# Fitting a minibinder to an acetolactate synthase regulatory subunit

The site on this Sphingomonas acetolactate synthase regulatory subunit poses two chemical problems at once. A helix presents nonpolar side chains among polar and charged neighbors, while an adjacent strand offers backbone groups for hydrogen bonding. An 88-residue minibinder must accommodate both. All structures and binding effects described here come from calculation, not from experiment.

Target sequence: MTNTDSRPARPGRSRTNPRPIKTPRGDLVLLEVAADDCPQVLLRVLGLVSRDGSIPVTIKASRIDAGIAIAIELDGASSVAGERIAARVAGTPTVREVRLAGRRIA

Starting binder: MSILRKILSNVSARPRIERHGRWLLYFFEVTREELDRVERLLRMEDVEFVRLGDYLILTEEEEKNGEITGYPRIFINVPGSLINFSLQ

Structure prediction before any mutation:
């Protein structure tokens, strides 16, 4: 075991180049929520996204005639994670419609 | 004292303010230390909030003469955050 005379550039690759963590996949999953314009609903939806660990890239909310529309683009969310989030959002009392990647979940 | 006023007492930055109908949006760019300090404040005040990485998000009720006049949304982030917020 001889580590004594090779300092700067070890030929044996003493450190593997960390593969750069791929930036979150370019595939964005769109979560769309229509809800009553209740002051807490944006927080509740975002809290469910946060709890699941998904990364929102874009969060858009707008007033609509019958309430609020929330559109969230999630980077790197698996279809399982997206469906789990959508189901939890759909269970929220003030939520009227949830769509995931254009599909109606509730 | 409103939670907005308490936040203002805990950060050096002034917020950017946008109004979209009844929605009042306050955007604070703060240091990581200030973000953590505000989070501790919100927990101590038992205020509901969401933390998304380097963002804190909360809603407050604005009241005048016993009537709710709006729902300020307060967004606090460290510069360089990757989340794009857009409210209309």
């Amino acid at each position: 075991m001889t580590n004594t005379d090779s300092r700067p550039a070890r030929p044996g690759r003493s450190r593997t180049n960390p593969r750069p963590i791929k930036t979150p996949r370019g595939d964005l999953v769109l979560l769309e929520v229509a809800a009553d314009d209740c002051p807490q609903v944006l927080l509740r939806v975002l809290g469910l996204v946060s709890r699941d660990g998904s990364i929102p890239v874009t969060i858009k909310a707008s007033r609509i005639d019958a309430g609020i529309a929330i559109a969230i683009e999630l980077d790197g969310a698996s279809s399982v994670a997206g469906e789990r989030i959508a189901a939890r959002v759909a269970g929220t009392p003030t939520v009227r419609e949830v769509r995931l990647a254009g599909r109606r979940i509730a | 004292m409103s939670i907005l006023r308490k936040i203002l007492s805990n950060v050096s930055a002034r917020p950017r303010i946008e109004r979209h109908g009844r929605w009042l949006l306050y955007f604070f760019e703060v240091t990581r230390e200030e973000l953590d300090r505000v989070e501790r404040l919100l927990r101590m005040e038992d205020v509901e909030f969401v933390r998304l990485g380097d963002y804190l998000i909360l809603t407050e009720e604005e009241e005048k003469n016993g009537e709710i006049t709006g729902y300020p949304r307060i967004f606090i982030n460290v510069p360089g955050s990757l989340i794009n917020f857009s409210l209309q």

In the starting model, binder residues 84 to 88 pair with the target strand from V57 to R63, and binder V50, L52 and I57 lie against the helix bearing target L43 and L46. Each trial makes substitutions in the binder and is compared with the baseline, the best design up to that point.

## Trial 1: E62I

E62I leaves predicted affinity about the same. Neither the glutamate nor the isoleucine at this loop position keeps a steady contact with the target. Elsewhere, binder W23 gains a hydrogen bond to target D37 and binder T59 meets target Q40, without evident benefit. The baseline stays.

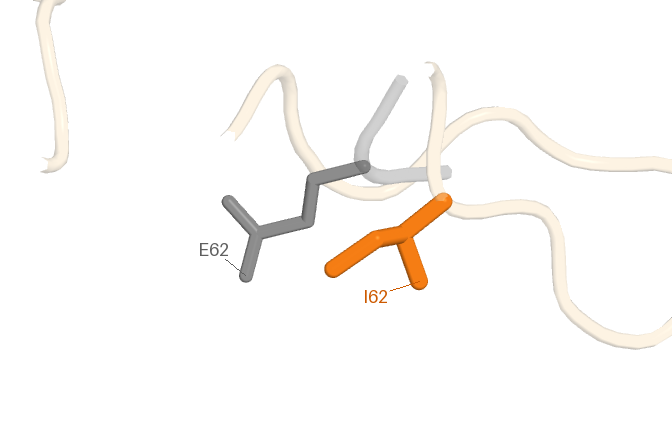
E62I, with the old binder overlaid on the new pose, in gray for the old side chain and orange for the new; target residues, blue in these close-ups, are too distant to appear. Dashes in these pictures mark polar contacts in a single prediction; the text follows the consensus of the predictions, so the two can differ.

## Trial 2: I83R

I83R is disfavored by the calculation. In the baseline, this loop isoleucine rests against target I59; with arginine, no reliable binding arrangement emerges. A long, charged side chain is probably a poor partner for that nonpolar surface. I83 is retained.

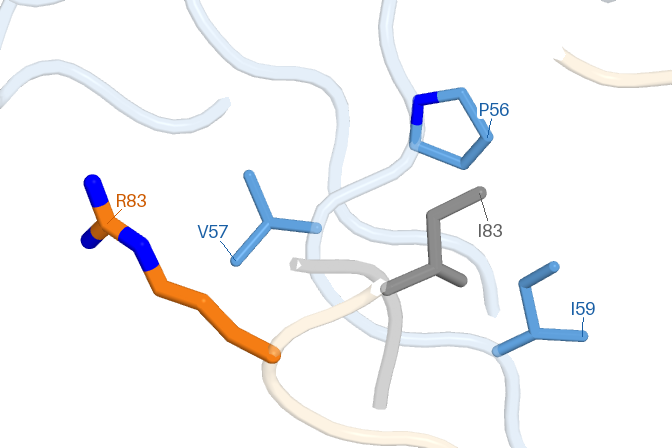
I83R overlaid on the earlier pose, beside target P56, V57 and I59.

## Trial 3: F85A

With F85A, predicted affinity decreases sharply. F85 projects from the binder's pairing strand onto target I59, and the alanine variant cannot be placed with confidence. A methyl group presumably leaves bare much of the surface that the ring covered. The substitution is dropped.

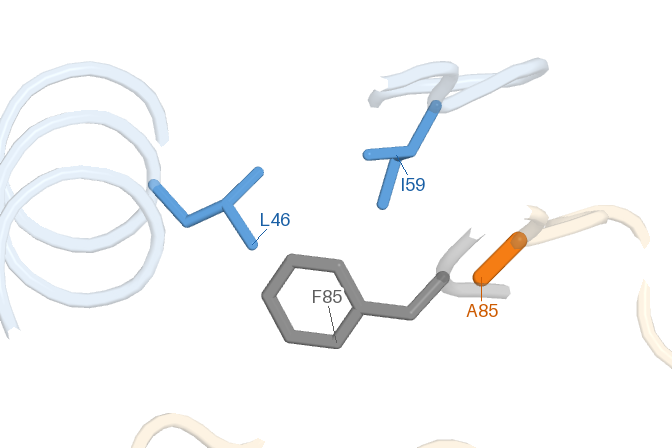
F85A near target L46 and I59.

## Trial 4: F85K

F85K also ranks far worse. The contact with target I59 again gives way to an uncertain complex. Lysine is long but charged and flexible, so this result and the last suggest a need for broad, nonpolar bulk. Phenylalanine stays.

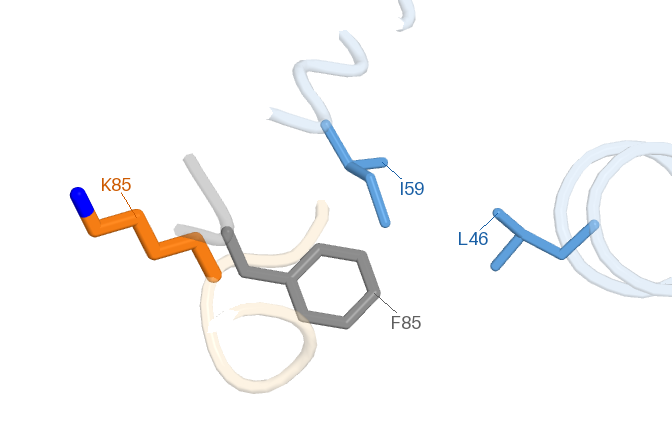
F85K near target L46 and I59.

## Trial 5: L52P

The predicted effect of L52P is negative. L52, on the binder's third strand, touches target L46, S50 and P56, bridging the helix and the following loop. The proline variant has no dependable pose. Proline shortens the side chain and removes a backbone hydrogen-bond donor, and either could be responsible. L52 is kept.

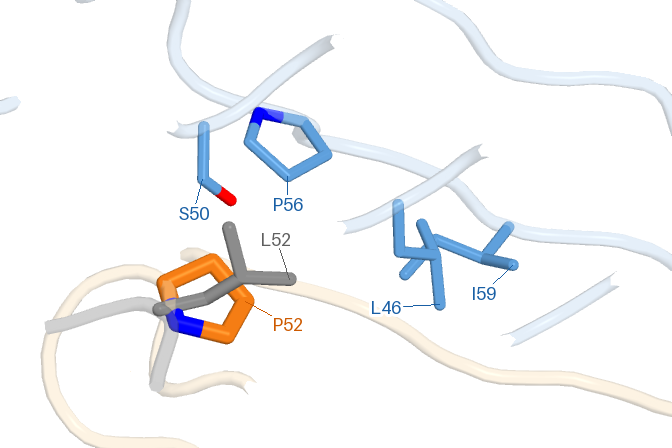
L52P among target L46, S50, P56 and I59.

## Trial 6: A13S+K64R

A13S+K64R ranks about level with the baseline. Both positions lie in loops and make no lasting contact with the target before or after, which is consistent with the neutral result. Neither substitution is carried forward.

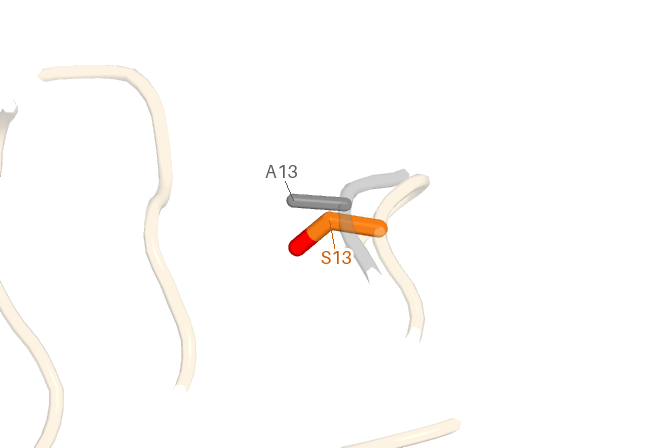
A13S, with no target residue near enough to be drawn.

## Trial 7: L52R+N84L

The calculation strongly disfavors L52R+N84L. The baseline has L52 against target L46, S50 and P56, and N84 forming backbone hydrogen bonds with target V57 and I59; the variant's placement is unresolved. Arginine may bring charge into a largely nonpolar contact, whereas leucine could in principle keep the backbone bonds. The two effects cannot be separated, and both substitutions are discarded.

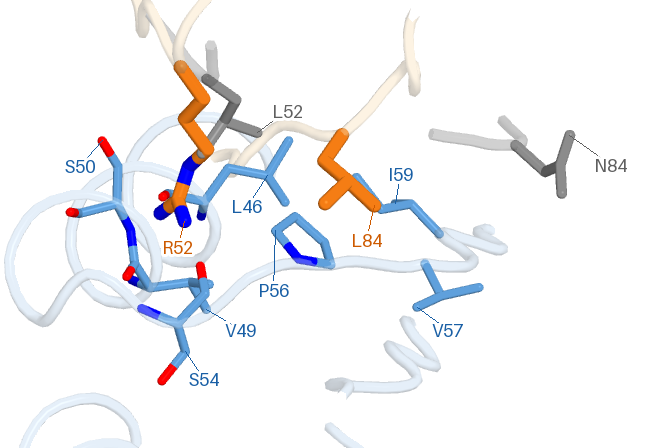
L52R+N84L overlaid on the earlier pose, with target L46, V49, S50, S54, P56, V57 and I59.

## Trial 8: E48R+L87N

Predicted affinity decreases greatly with E48R+L87N. Binder E48 forms a salt bridge with target R44 and touches L43, while binder L87 covers target A61. No trustworthy complex is obtained for the variant. Reversing the charge could turn attraction into repulsion, and asparagine offers a polar amide where a hydrocarbon was. Either might explain the loss, and the baseline stands.

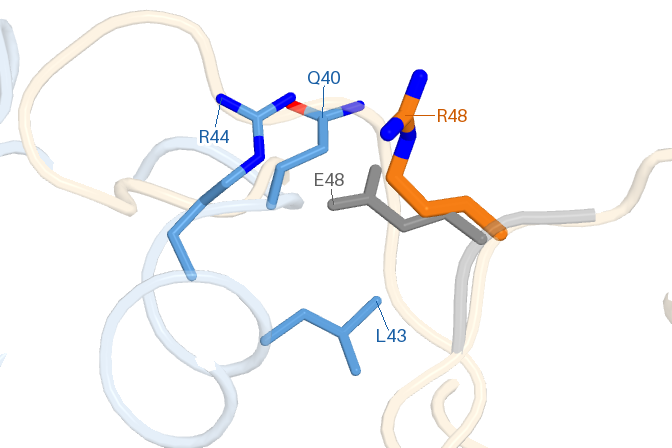
E48R overlaid on the earlier pose, near target Q40, L43 and R44.

## Trial 9: F49H+F85Y

F49H+F85Y is essentially neutral in the calculation. Position 49 only grazes target L43 with either side chain, and Y85 lies against target I59 as F85 did. Given the results for alanine and lysine, an aromatic ring seems to suit position 85, with room for a hydroxyl. Binder R22 also no longer sits near the like charge of target R63. The pair is not adopted.

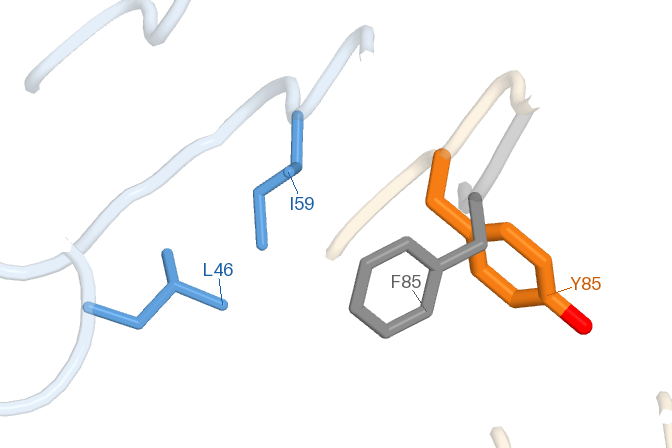
F85Y near target L46 and I59.

## Trial 10: R73Y

R73Y increases predicted affinity. The arginine, on the binder's fifth strand, only brushes target C38 and P39. Tyrosine nestles against target P39, L42 and L43 and hydrogen-bonds to the backbone at P39 and L43. Binder T59 also gains contact with target L43.

The likely advantage is that tyrosine serves two purposes: its ring covers nonpolar surface while its hydroxyl finds backbone partners. This variant becomes the baseline.

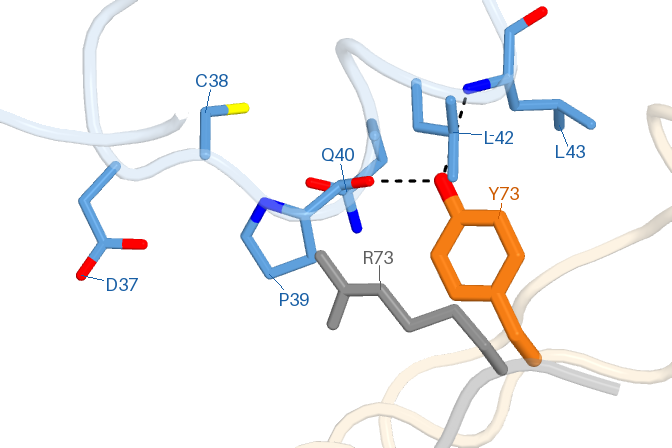
R73Y beside target D37, C38, P39, Q40, L42 and L43.

## Trial 11: Q88N

Q88N is favored by the calculation. The binder's last residue makes a backbone hydrogen bond with target A61 both before and after, and the side chain keeps its amide while losing one methylene. The contacts do not explain the gain. N88 joins Y73 in the baseline.

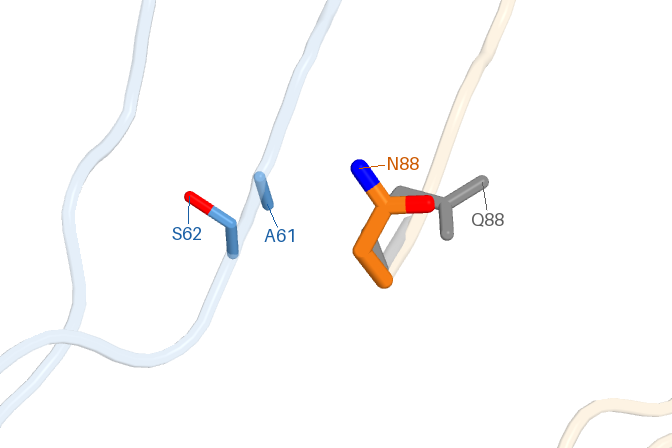
Q88N beside target A61 and S62.

## Trial 12: V50T+I83S

V50T+I83S has a strongly negative predicted effect. In the baseline, V50 fits against target L43, L46 and G47, and I83 against target P56 and I59. The variant adopts no convincing pose. Each substitution puts a hydroxyl into a nonpolar contact, where shedding water is probably costly, but their individual shares are unknown. Neither is kept.

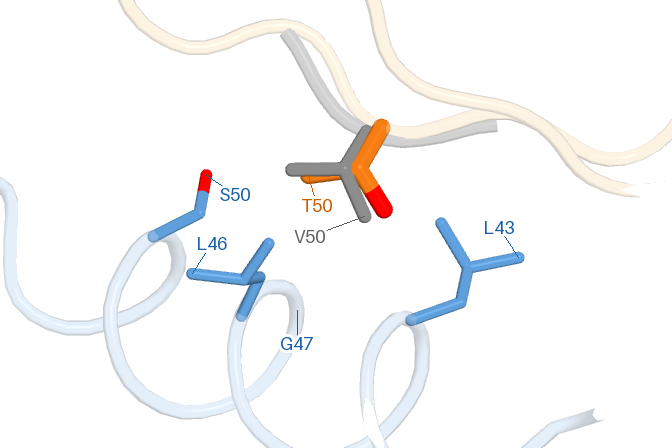
V50T facing target L43, L46, G47 and S50.

## Trial 13: T59L+S86E

T59L+S86E ranks better than the baseline. On the binder's fourth strand, T59 touches target Q40, and leucine extends that contact to P39. E86, like the serine before it, forms backbone hydrogen bonds with target I59 and A61 and lies against K60.

Added nonpolar coverage may help, as may a negative charge near lysine, although no salt bridge is seen. Neither substitution can be credited alone, and both enter the baseline.

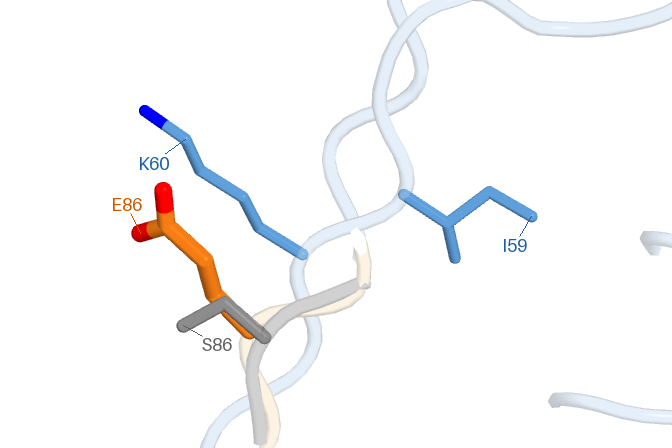
S86E beside target I59 and K60.

## Trial 14: N88E

Predicted affinity hardly changes with N88E. Both residues make backbone hydrogen bonds with target A61 and R63. Such bonds need no particular side chain, and the glutamate forms no salt bridge with the arginine. N88 remains.

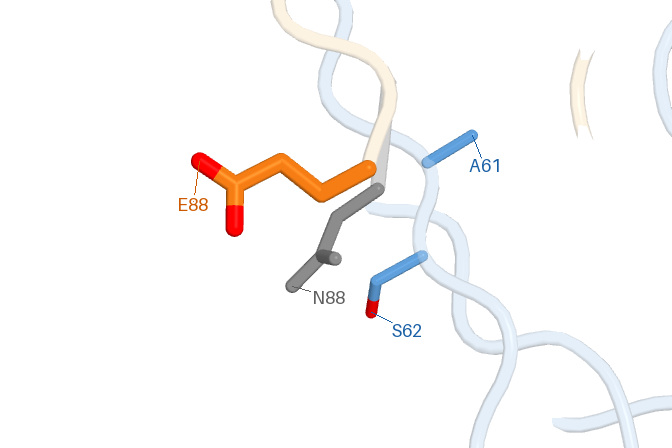
N88E, with the old binder overlaid on the new pose, beside target A61 and S62.

## Trial 15: Y71L+Y73L

Y71L+Y73L is heavily disfavored by the calculation. Binder Y71 hydrogen-bonds to target D37 and covers target P39 and I68, while Y73 bonds to the backbone at target P39 and L43 and covers L42 and L43. The leucines lose these bonds and make only glancing contact.

Binder R22 and W23 shift from target R63 and A61 toward D37, but their new hydrogen bonds do not compensate. Nonpolar character alone appears insufficient for this pair of positions, and both tyrosines stay.

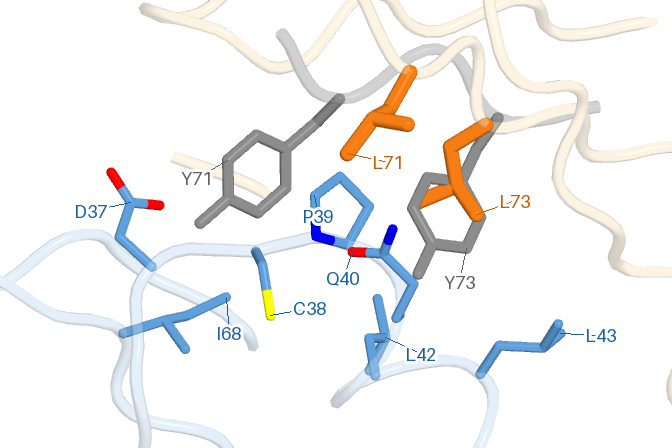
Y71L+Y73L with target D37, C38, P39, Q40, L42, L43 and I68.

## Trial 16: I83V

With I83V, predicted affinity decreases. Valine still reaches target I59 but loses P56, and neighboring binder N84 loses contact with target T58. Together with the arginine and serine variants, this suggests that position 83 needs both nonpolar character and sufficient reach. Isoleucine is retained.

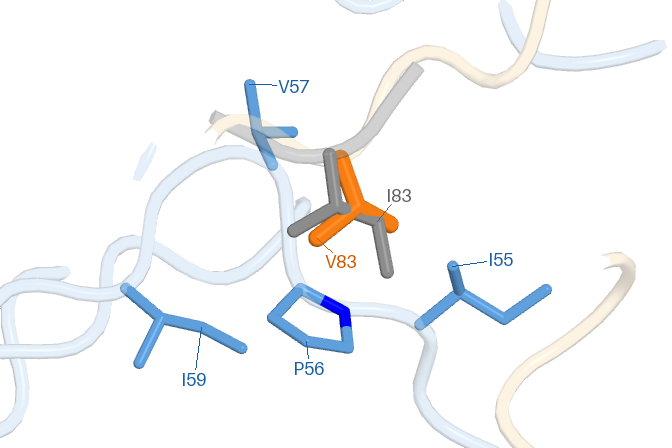
I83V near target I55, P56, V57 and I59.

## The resulting design

The best design is the baseline from trial 13, carrying T59L+R73Y+S86E+Q88N. It ranks far better than the starting binder, and its interface is predicted with confidence.

Final binder: MSILRKILSNVSARPRIERHGRWLLYFFEVTREELDRVERLLRMEDVEFVRLGDYLILLEEEEKNGEITGYPYIFINVPGSLINFELN

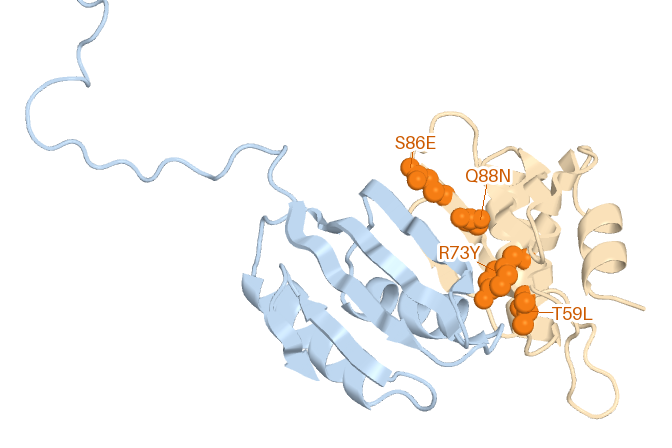
The final complex, with the target in pale blue, the binder in pale orange and side chains that differ from the start as orange spheres.

## What the target asks of a binder

The predictions favor backbone pairing between binder residues 84 to 88 and the target strand, supported by nonpolar side chains. Target I59 is best served by isoleucine at binder position 83 and an aromatic ring at 85; the smaller or charged replacements tried there rank worse. Binder V50 and L52 cover the helix around target L46, and proline at 52 is best avoided.

Near target P39, the calculations favor tyrosine at binder position 73 alongside Y71, combining ring packing with hydrogen bonds in a way that two leucines do not. Binder L59 and E86 are favored as a pair, and asparagine or glutamate serves at 88.

Evidence from paired substitutions also suggests keeping binder E48 opposite target R44, keeping L87 over target A61, and avoiding polar side chains at 50 and 52. Substitutions in loops that do not reach the target bring no predicted gain.